Reading a nanobody's grip on a STAS domain protein, one mutation at a time

The surface this binder covers is a mostly greasy patch built from two helices and a loop beside them, with acidic side chains nearby. It belongs to a STAS domain-containing protein from Planctomycetota. The binder is a nanobody, a single antibody domain that reaches its target mainly through three loops, CDR1, CDR2 and CDR3. Nothing here is measured: the structures are modelled, and every effect is read from how favorably a structure prediction model rates the interface.

Target sequence: MFTRTKQGAVDVIAGTDPLNVDYVDDAAGVIDDCLSSGPARIVVDMRQIPLLDSAGLELLLSLHDRCVERGGMLHLAGPSPLCRDILEVTGVISHFDVFSDPVDAAGSFAQ

Starting nanobody sequence: QVQLQESGGGLVQPGGSLRLSCAASGTKLGYGVNGWYRQAPGKERELVASILGSDLTNYAESVEGRFTISRDNVKNTLYLQMNSLKPEDTAMYYCRDVFTQSWGQGTQVTVSS

The predicted pose of the binder on its target:
Amino acid sequence: MFTRTKQGAVDVIAGTDPLNVDYVDDAAGVIDDCLSSGPARIVVDMRQIPLLDSAGLELLLSLHDRCVERGGMLHLAGPSPLCRDILEVTGVISHFDVFSDPVDAAGSFAQ
Amino acid sequence: QVQLQESGGGLVQPGGSLRLSCAASGTKLGYGVNGWYRQAPGKERELVASILGSDLTNYAESVEGRFTISRDNVKNTLYLQMNSLKPEDTAMYYCRDVFTQSWGQGTQVTVSS
Repeated sequence: MFTRTKQGAVDVIAGTDPLNVDYVDDAAGVIDDCLSSGPARIVVDMRQIPLLDSAGLELLLSLHDRCVERGGMLHLAGPSPLCRDILEVTGVISHFDVFSDPVDAAGSFAQ
Repeated sequence: QVQLQESGGGLVQPGGSLRLSCAASGTKLGYGVNGWYRQAPGKERELVASILGSDLTNYAESVEGRFTISRDNVKNTLYLQMNSLKPEDTAMYYCRDVFTQSWGQGTQVTVSS
């Protein structure tokens, strides 16, 4: 399950399912709705996401590129130790600003 | 029970090549994140190369262009092809499966004239 909420003008996407081959399409659908309707200012709240695989990482990279193309940004918040290790070992983490808390990640857009 | 067994290390001259293998049991490598790390005497263990299930690869700057990580999902085996070896590459090399946080016992690579 992936859900969209607002923190001001920022879309916060949270979920409890893995970002893996079984669930990436569900996540992509929620995020596509965000991109169709406003500035591409997105936070992915990863605090309850248990796992990433290659499909999930490819989704995050693709969405980051789409946000940047539209003058926005995608930030990550609260990855678990396992998900953070995956982001670090794969080198994918270098593409993102990573925050401990989705409120802080959303607040970074007000700078 | 997850087991990772490295092989293919040895003594080689500068400029030479080696191919390391890591055979896995108790886990399936093909959909995970797997990596090669190394530890030289007196140094911290460092990431050398990683591979993600879609063949997205990442390399340490010191080895990029010389080393190639690959995986055979049928044999459940991770490889590191090491070309143009330098004395600085001398280290114990370890295989890792990130999803299970498992390490092999290591295989020694020594590059000297």

Residues are numbered sequentially along each chain, so the nanobody numbers follow no antibody scheme. In the starting model, CDR1 contributes V33, which sits against V89 and T90 of the target. Framework residue L47 also rests on V89. In CDR2, the side chain of S50 hydrogen-bonds to the backbone of V89, as does that of N58, while L52 lies over the target's S54, L57 and T90, and S54 hydrogen-bonds to the target's E58. In CDR3, R96 forms a salt bridge with D85, V98 covers V89, and F99 fits against L51 and I86.

Each mutant below is compared with the parent sequence, meaning the best design so far. Try to guess each answer before reading it.

What happens with L56I in CDR2? The old leucine only grazes the target's L61, at the margin of the interface.

Prediction: the mutation is expected to hurt, to a plain degree, so the parent sequence stays as it is. The model finds no reliable placement for this mutant, which leaves no contacts to read for I56. Leucine and isoleucine are equally greasy, and so slight a contact does not explain the loss.

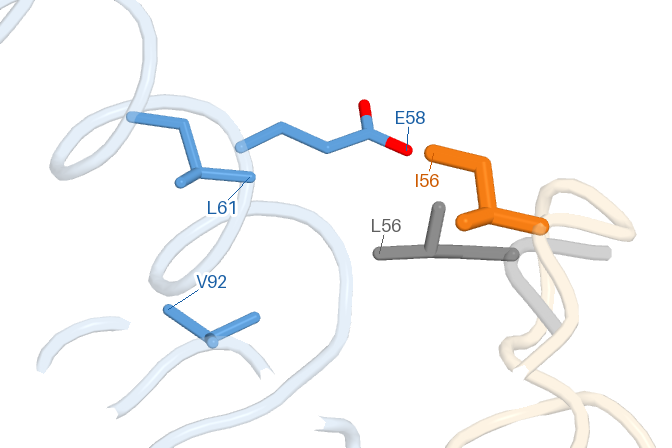
The L56I mutation, with the old side chain in gray, the new one in orange, and target residues E58, L61 and V92 in blue. Throughout, dashed lines are the polar contacts of just the one model drawn; some don't hold up in repeat predictions, and the text doesn't count them.

What does V33L do in CDR1? The valine lies against V89 and T90 on the target helix.

Prediction: this one is expected to help, plainly, and L33 joins the parent sequence. The leucine keeps V89 and T90 and adds I86. A likely reason is size: the larger greasy side chain can cover more of a greasy surface.

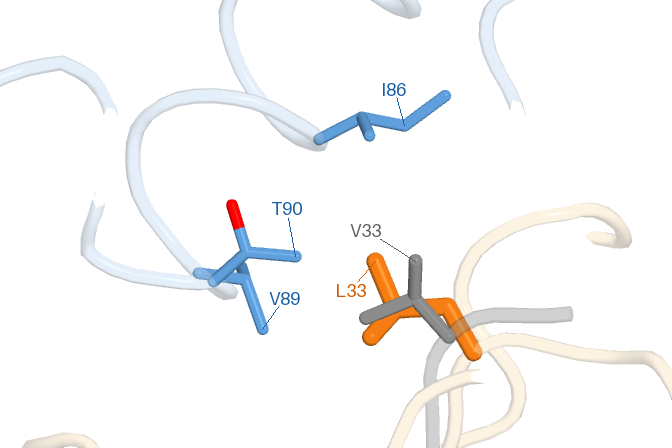
The V33L mutation beside target residues I86, V89 and T90.

How does F99Y fare in CDR3? The phenylalanine sits against the target's L51 and I86, and the mutation adds one hydroxyl group to its ring.

Prediction: again the change is expected to help, by a plain margin, so Y99 is carried forward. The ring keeps both greasy contacts, and the side chain gains a hydrogen bond to the backbone of the target's L52. The added polar group probably accounts for the gain, since the rest of the side chain is unchanged.

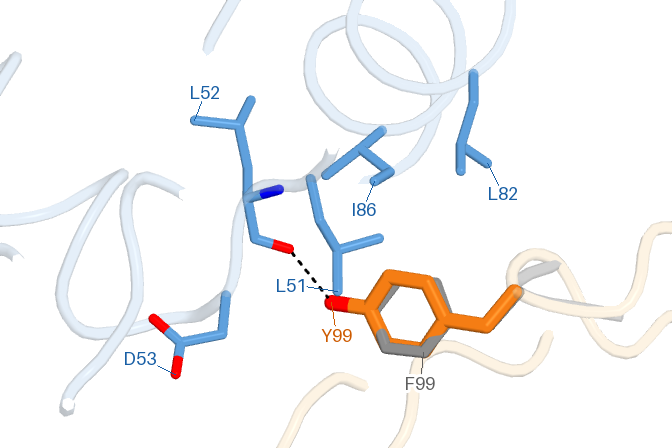
The F99Y mutation beside target residues L51, L52, D53, L82 and I86.

Can a small side chain serve at the same place, as in Y99S? The tyrosine now covers L51 and I86 and hydrogen-bonds to the backbone of the target's L52.

Prediction: the swap is expected to hurt badly, and Y99 is kept. No dependable pose emerges for the mutant. Serine can still hydrogen-bond, but it has no ring, so the loss of greasy bulk is the likely cause.

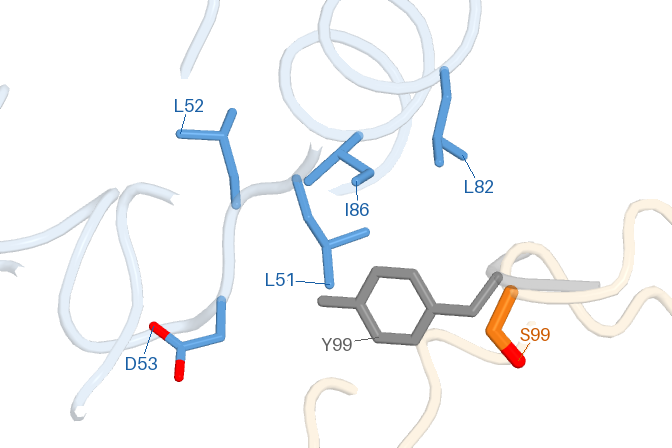
The Y99S mutation laid onto the earlier design's pose, with target residues L51, L52, D53, L82 and I86.

What if V98, also in CDR3, becomes arginine? In the starting model the valine rests on V89, and V98R puts a long, positively charged side chain there.

Prediction: a large loss is expected, and the parent sequence is unchanged. The modelled complex has no trustworthy arrangement from which to read contacts for R98. The charge is probably a poor match for greasy V89, even with acidic residues not far away.

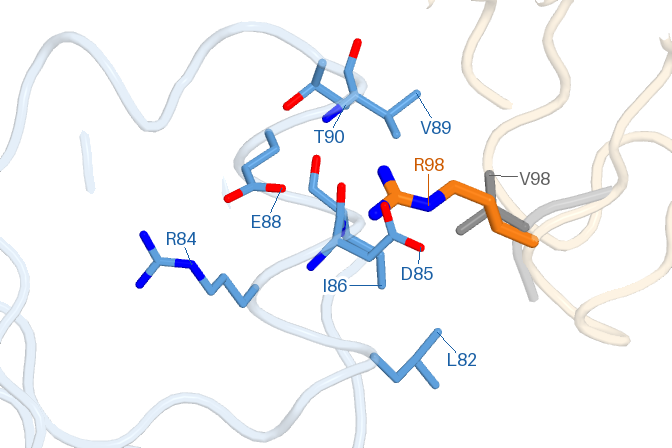
The V98R mutation laid onto the earlier design's pose, with target residues L82, R84, D85, I86, E88, V89 and T90.

Is V98T a gentler change? Threonine is close to valine in size and shape but swaps a methyl group for a hydroxyl, against the same V89.

Prediction: it is expected to hurt severely too, so V98 remains. Once more the model commits to no placement. Because size barely changes, added polarity is the likelier problem, a reading that also fits the arginine result.

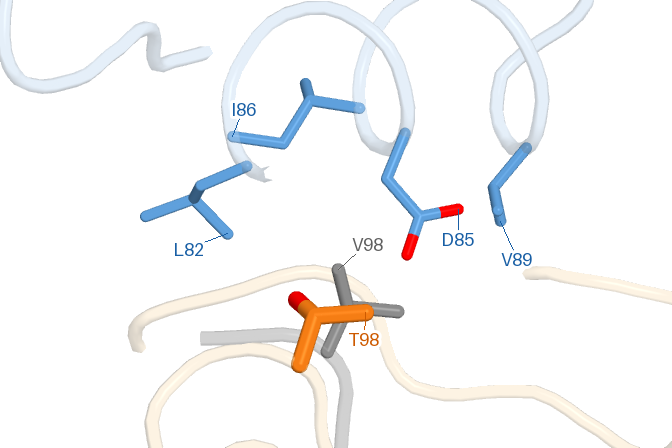
The V98T mutation laid onto the earlier design's pose, with target residues L82, D85, I86 and V89.

Would a greasy side chain be better at position 101, near the end of CDR3? Q101 has only a light touch on the target's L82, and Q101L offers leucine to leucine.

Prediction: the mutant is expected to be hurt by a wide margin, and Q101 stays. The model gives no firm position for L101. A greasy match to L82 looks sensible on paper, and the contacts do not show why it fails.

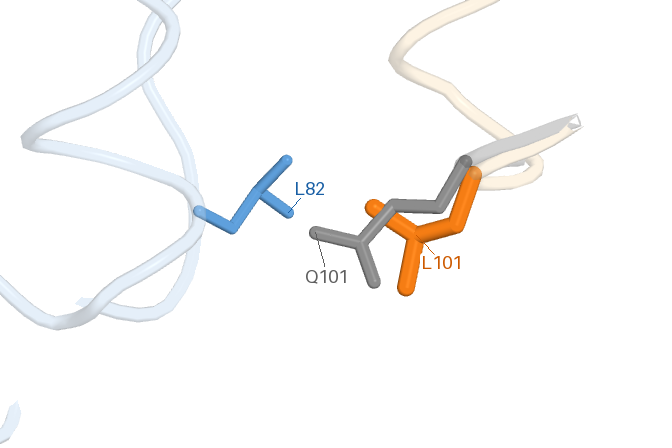
The Q101L mutation laid onto the earlier design's pose, with target residue L82.

Back at position 99, can a greasy side chain without a ring do the job? Y99L keeps some bulk where tyrosine covers L51 and I86 and bonds to the backbone of the target's L52.

Prediction: this is expected to hurt, plainly, though less than serine did there, and Y99 is retained. The leucine makes only faint contact with L51 and I86, and the hydrogen bond is gone. Losing both the aromatic ring and the hydroxyl probably explains the drop.

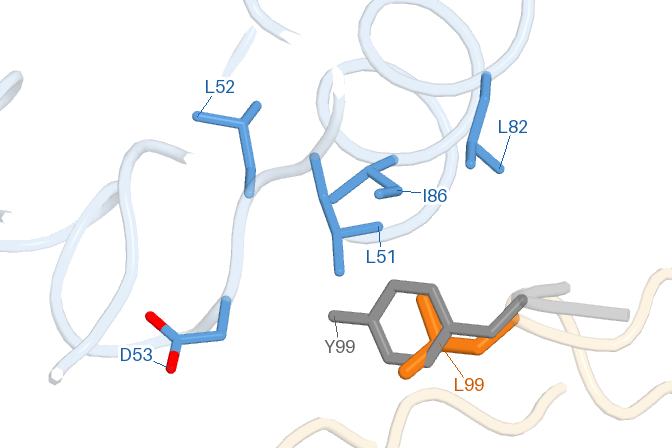
The Y99L mutation beside target residues L51, L52, D53, L82 and I86.

What does L52N do in CDR2? In the current parent model the binder's L52 lies on the target's S54 and T90, and asparagine is a polar side chain of similar size.

Prediction: the mutation is expected to do great harm, and the binder's L52 is kept. The model cannot settle on a pose for the mutant. Both touched residues can form hydrogen bonds, yet the position seems to depend on greasy contact, which asparagine supplies poorly.

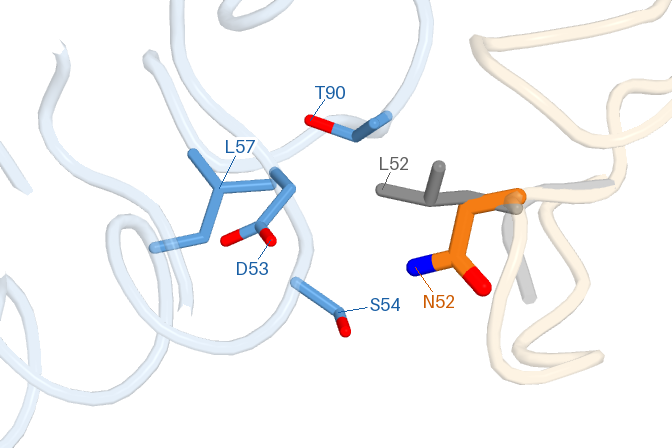
The L52N mutation laid onto the earlier design's pose, with target residues D53, S54, L57 and T90.

Is there room for one more methyl group at position 50? In S50T the hydroxyl is kept, so the bond from S50's side chain to the backbone of V89, and the contact with V89 itself, could both survive.

Prediction: even so, it is expected to hurt heavily, and S50 stays. T50 does keep both contacts, but the binder shifts as a whole. L33 loses V89, while Y99 loses I86 and its hydrogen bond to the target's L52. New contacts with the target's D53, S54 and E58 do not make up for this. The extra bulk probably forces the shift.

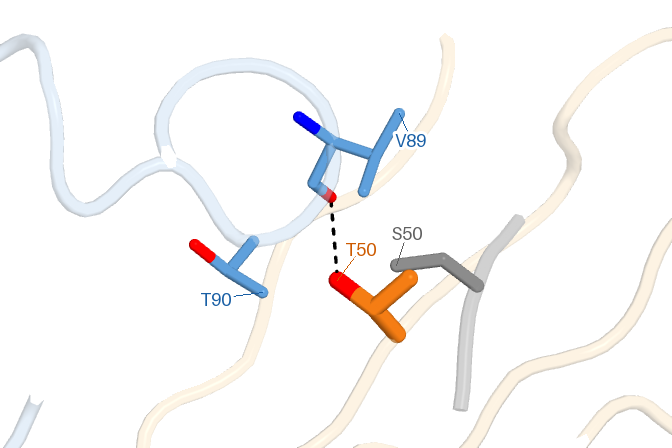
The S50T mutation beside target residues V89 and T90.

Does a branched greasy side chain suit position 101? Q101I tests this where the glutamine lightly meets L82.

Prediction: a large loss is expected here as well, and Q101 remains in the parent sequence. I101 has no confidently modelled position. Two greasy replacements have now failed here, so the polar glutamine may matter, but its slight contact with L82 does not say how.

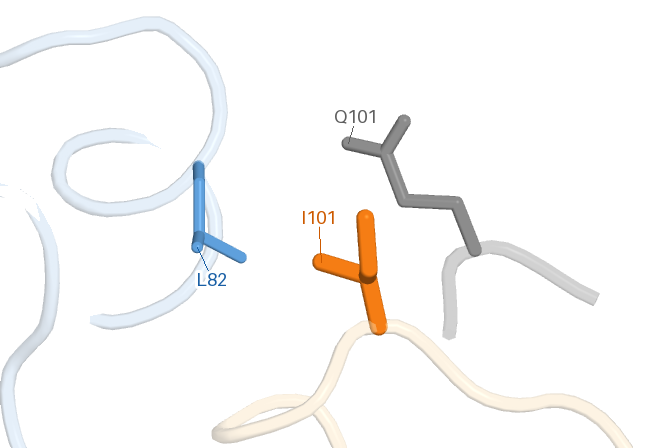
The Q101I mutation beside target residue L82.

Can lysine stand in for arginine in CDR3? R96 forms a salt bridge with the target's D85, and R96K changes the shape of the side chain but not its positive charge.

Prediction: the mutation is expected neither to help nor to hurt noticeably, so the parent sequence keeps R96. K96 makes the same salt bridge with D85. The preserved charge is the likely reason the two come out alike.

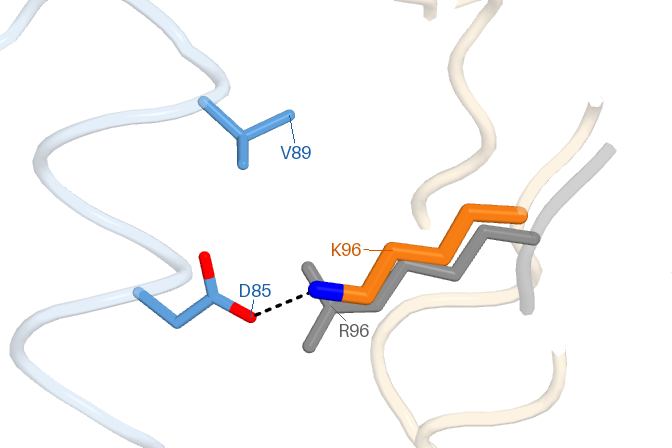
The R96K mutation beside target residues D85 and V89.

What about a very large side chain at position 50? S50W replaces the small serine, which bonds to the backbone of V89 and touches its side chain, with a broad aromatic one.

Prediction: this mutant is expected to be hurt greatly, and S50 holds its place. No reliable pose is found for it. Tryptophan is probably too large for the space, in line with the trouble caused by threonine's single added methyl.

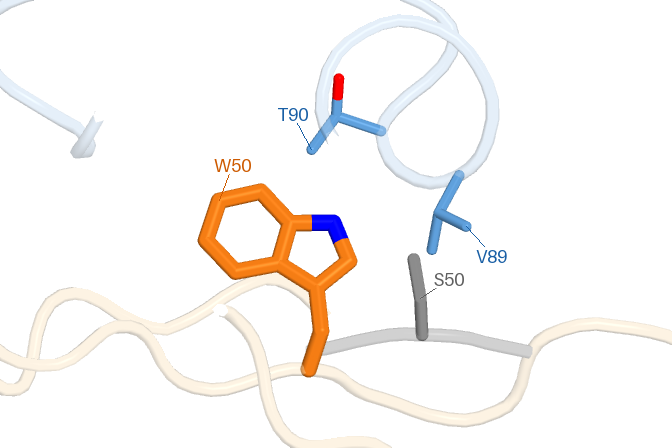
The S50W mutation beside target residues V89 and T90.

Can CDR1 accept a proline at position 33? L33 covers I86, V89 and T90, and L33P puts a smaller, rigid residue in its place.

Prediction: the change is expected to hurt by a large amount, so L33 is kept. The model offers no believable placement for P33. Proline has less greasy surface and restricts the loop's backbone; either could be to blame.

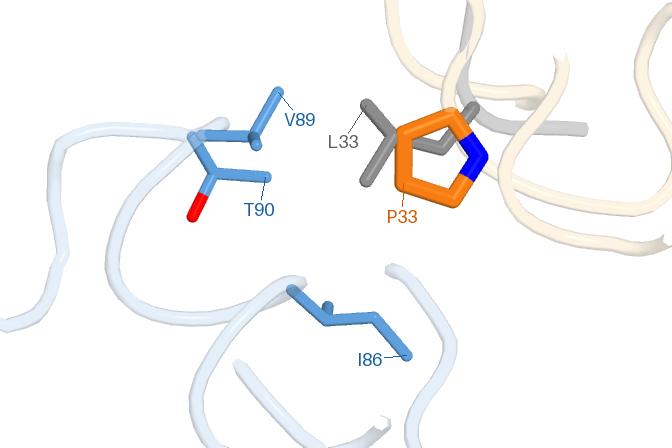
The L33P mutation laid onto the earlier design's pose, with target residues I86, V89 and T90.

Does the shape of a greasy side chain matter at position 52? The binder's L52 touches the target's S54 and T90, and L52I moves the branch closer to the backbone without changing the side chain's size.

Prediction: here the mutation is expected to help, plainly, and I52 enters the parent sequence. The isoleucine touches D53, S54, L57 and T90 of the target, a wider set than before. Its shape probably fits this surface better.

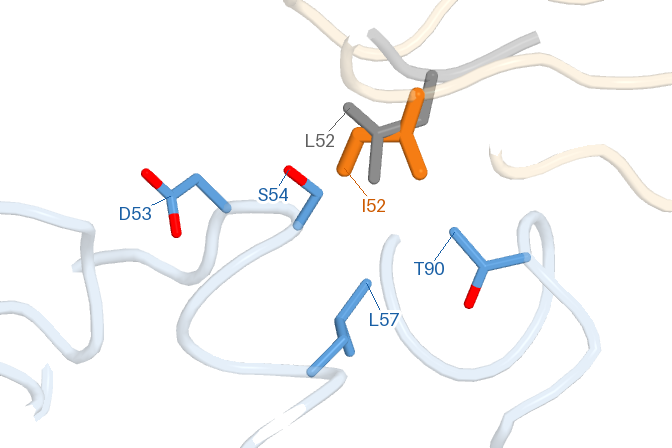
The L52I mutation beside target residues D53, S54, L57 and T90.

Does Y99S behave differently now that I52 is present? The tyrosine still covers L51 and I86 and bonds to the backbone of the target's L52.

Prediction: it is still expected to hurt strongly, and Y99 is kept. S99 holds no lasting contact with the target. As before, serine is probably too small to replace the tyrosine's ring.

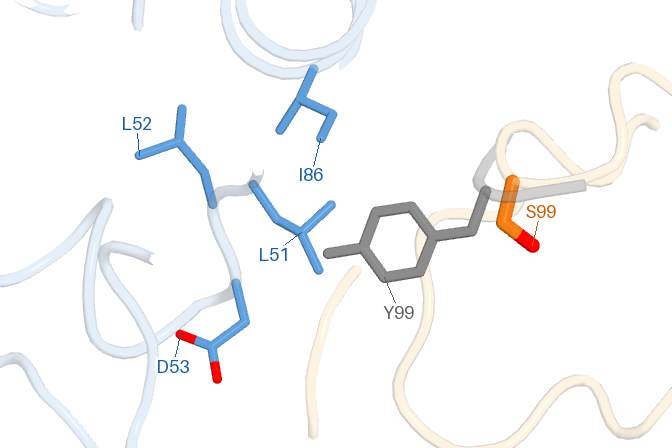
The Y99S mutation beside target residues L51, L52, D53 and I86.

How does N58D do in CDR2? The asparagine's side chain hydrogen-bonds to the backbone of V89 and lies against T90, and the mutation gives it a negative charge at nearly the same size.

Prediction: the swap is expected to hurt a great deal, and the parent sequence keeps N58. The model yields no secure pose for D58. The new charge is the likely fault, since this part of the target already carries acidic E88 and D85.

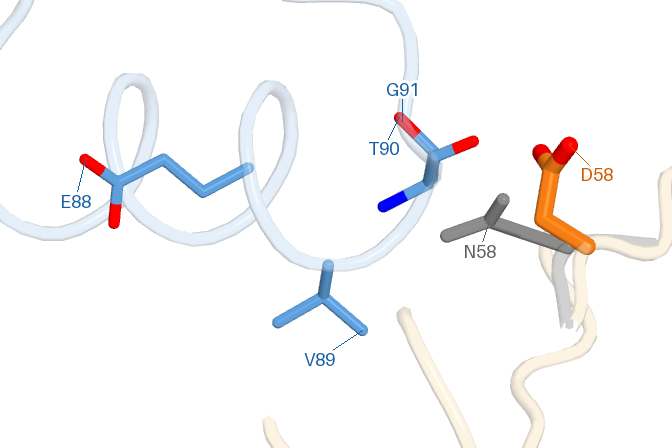
The N58D mutation laid onto the earlier design's pose, with target residues E88, V89, T90 and G91.

The best design overall is therefore the starting nanobody with V33L/L52I/F99Y. It is predicted to be far better than the start, and its modelled interface carries moderate confidence.

Final nanobody sequence: QVQLQESGGGLVQPGGSLRLSCAASGTKLGYGLNGWYRQAPGKERELVASIIGSDLTNYAESVEGRFTISRDNVKNTLYLQMNSLKPEDTAMYYCRDVYTQSWGQGTQVTVSS

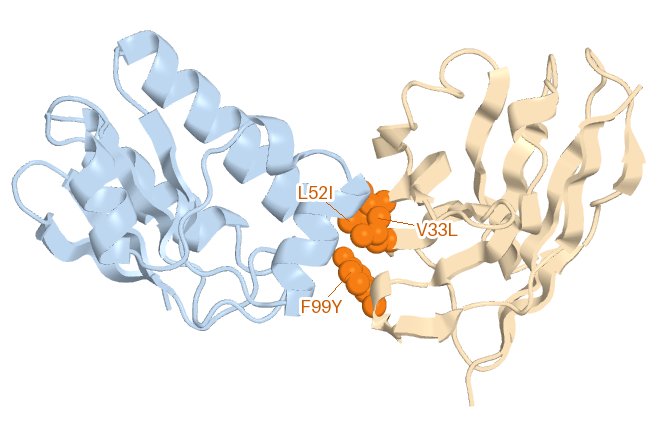
The whole final complex, with the target in pale blue, the binder in pale orange, and the side chains that differ from the start as orange spheres.

What does this target want from a binder? The predictions favor greasy side chains that fit closely at binder positions 33 and 52: leucine at 33 over I86, V89 and T90, and isoleucine at 52 over D53, S54, L57 and T90. Proline at 33 and polar asparagine at 52 are best avoided. Position 99 calls for an aromatic ring, and better still one with a hydroxyl, to cover L51 and I86 and reach the backbone of the target's L52.

Position 50 favors a small side chain that can hydrogen-bond to the backbone of V89; added bulk is costly even when that bond survives. Position 58 favors neutral asparagine over aspartate. At 96, either positively charged residue serves opposite D85, though no uncharged one is tried.

Some advice is less certain. Position 98 favors valine over polar or charged replacements, although its contact with V89 is not among those of the final model. Glutamine at 101 and leucine at 56 are best left alone, for reasons the contacts do not reveal.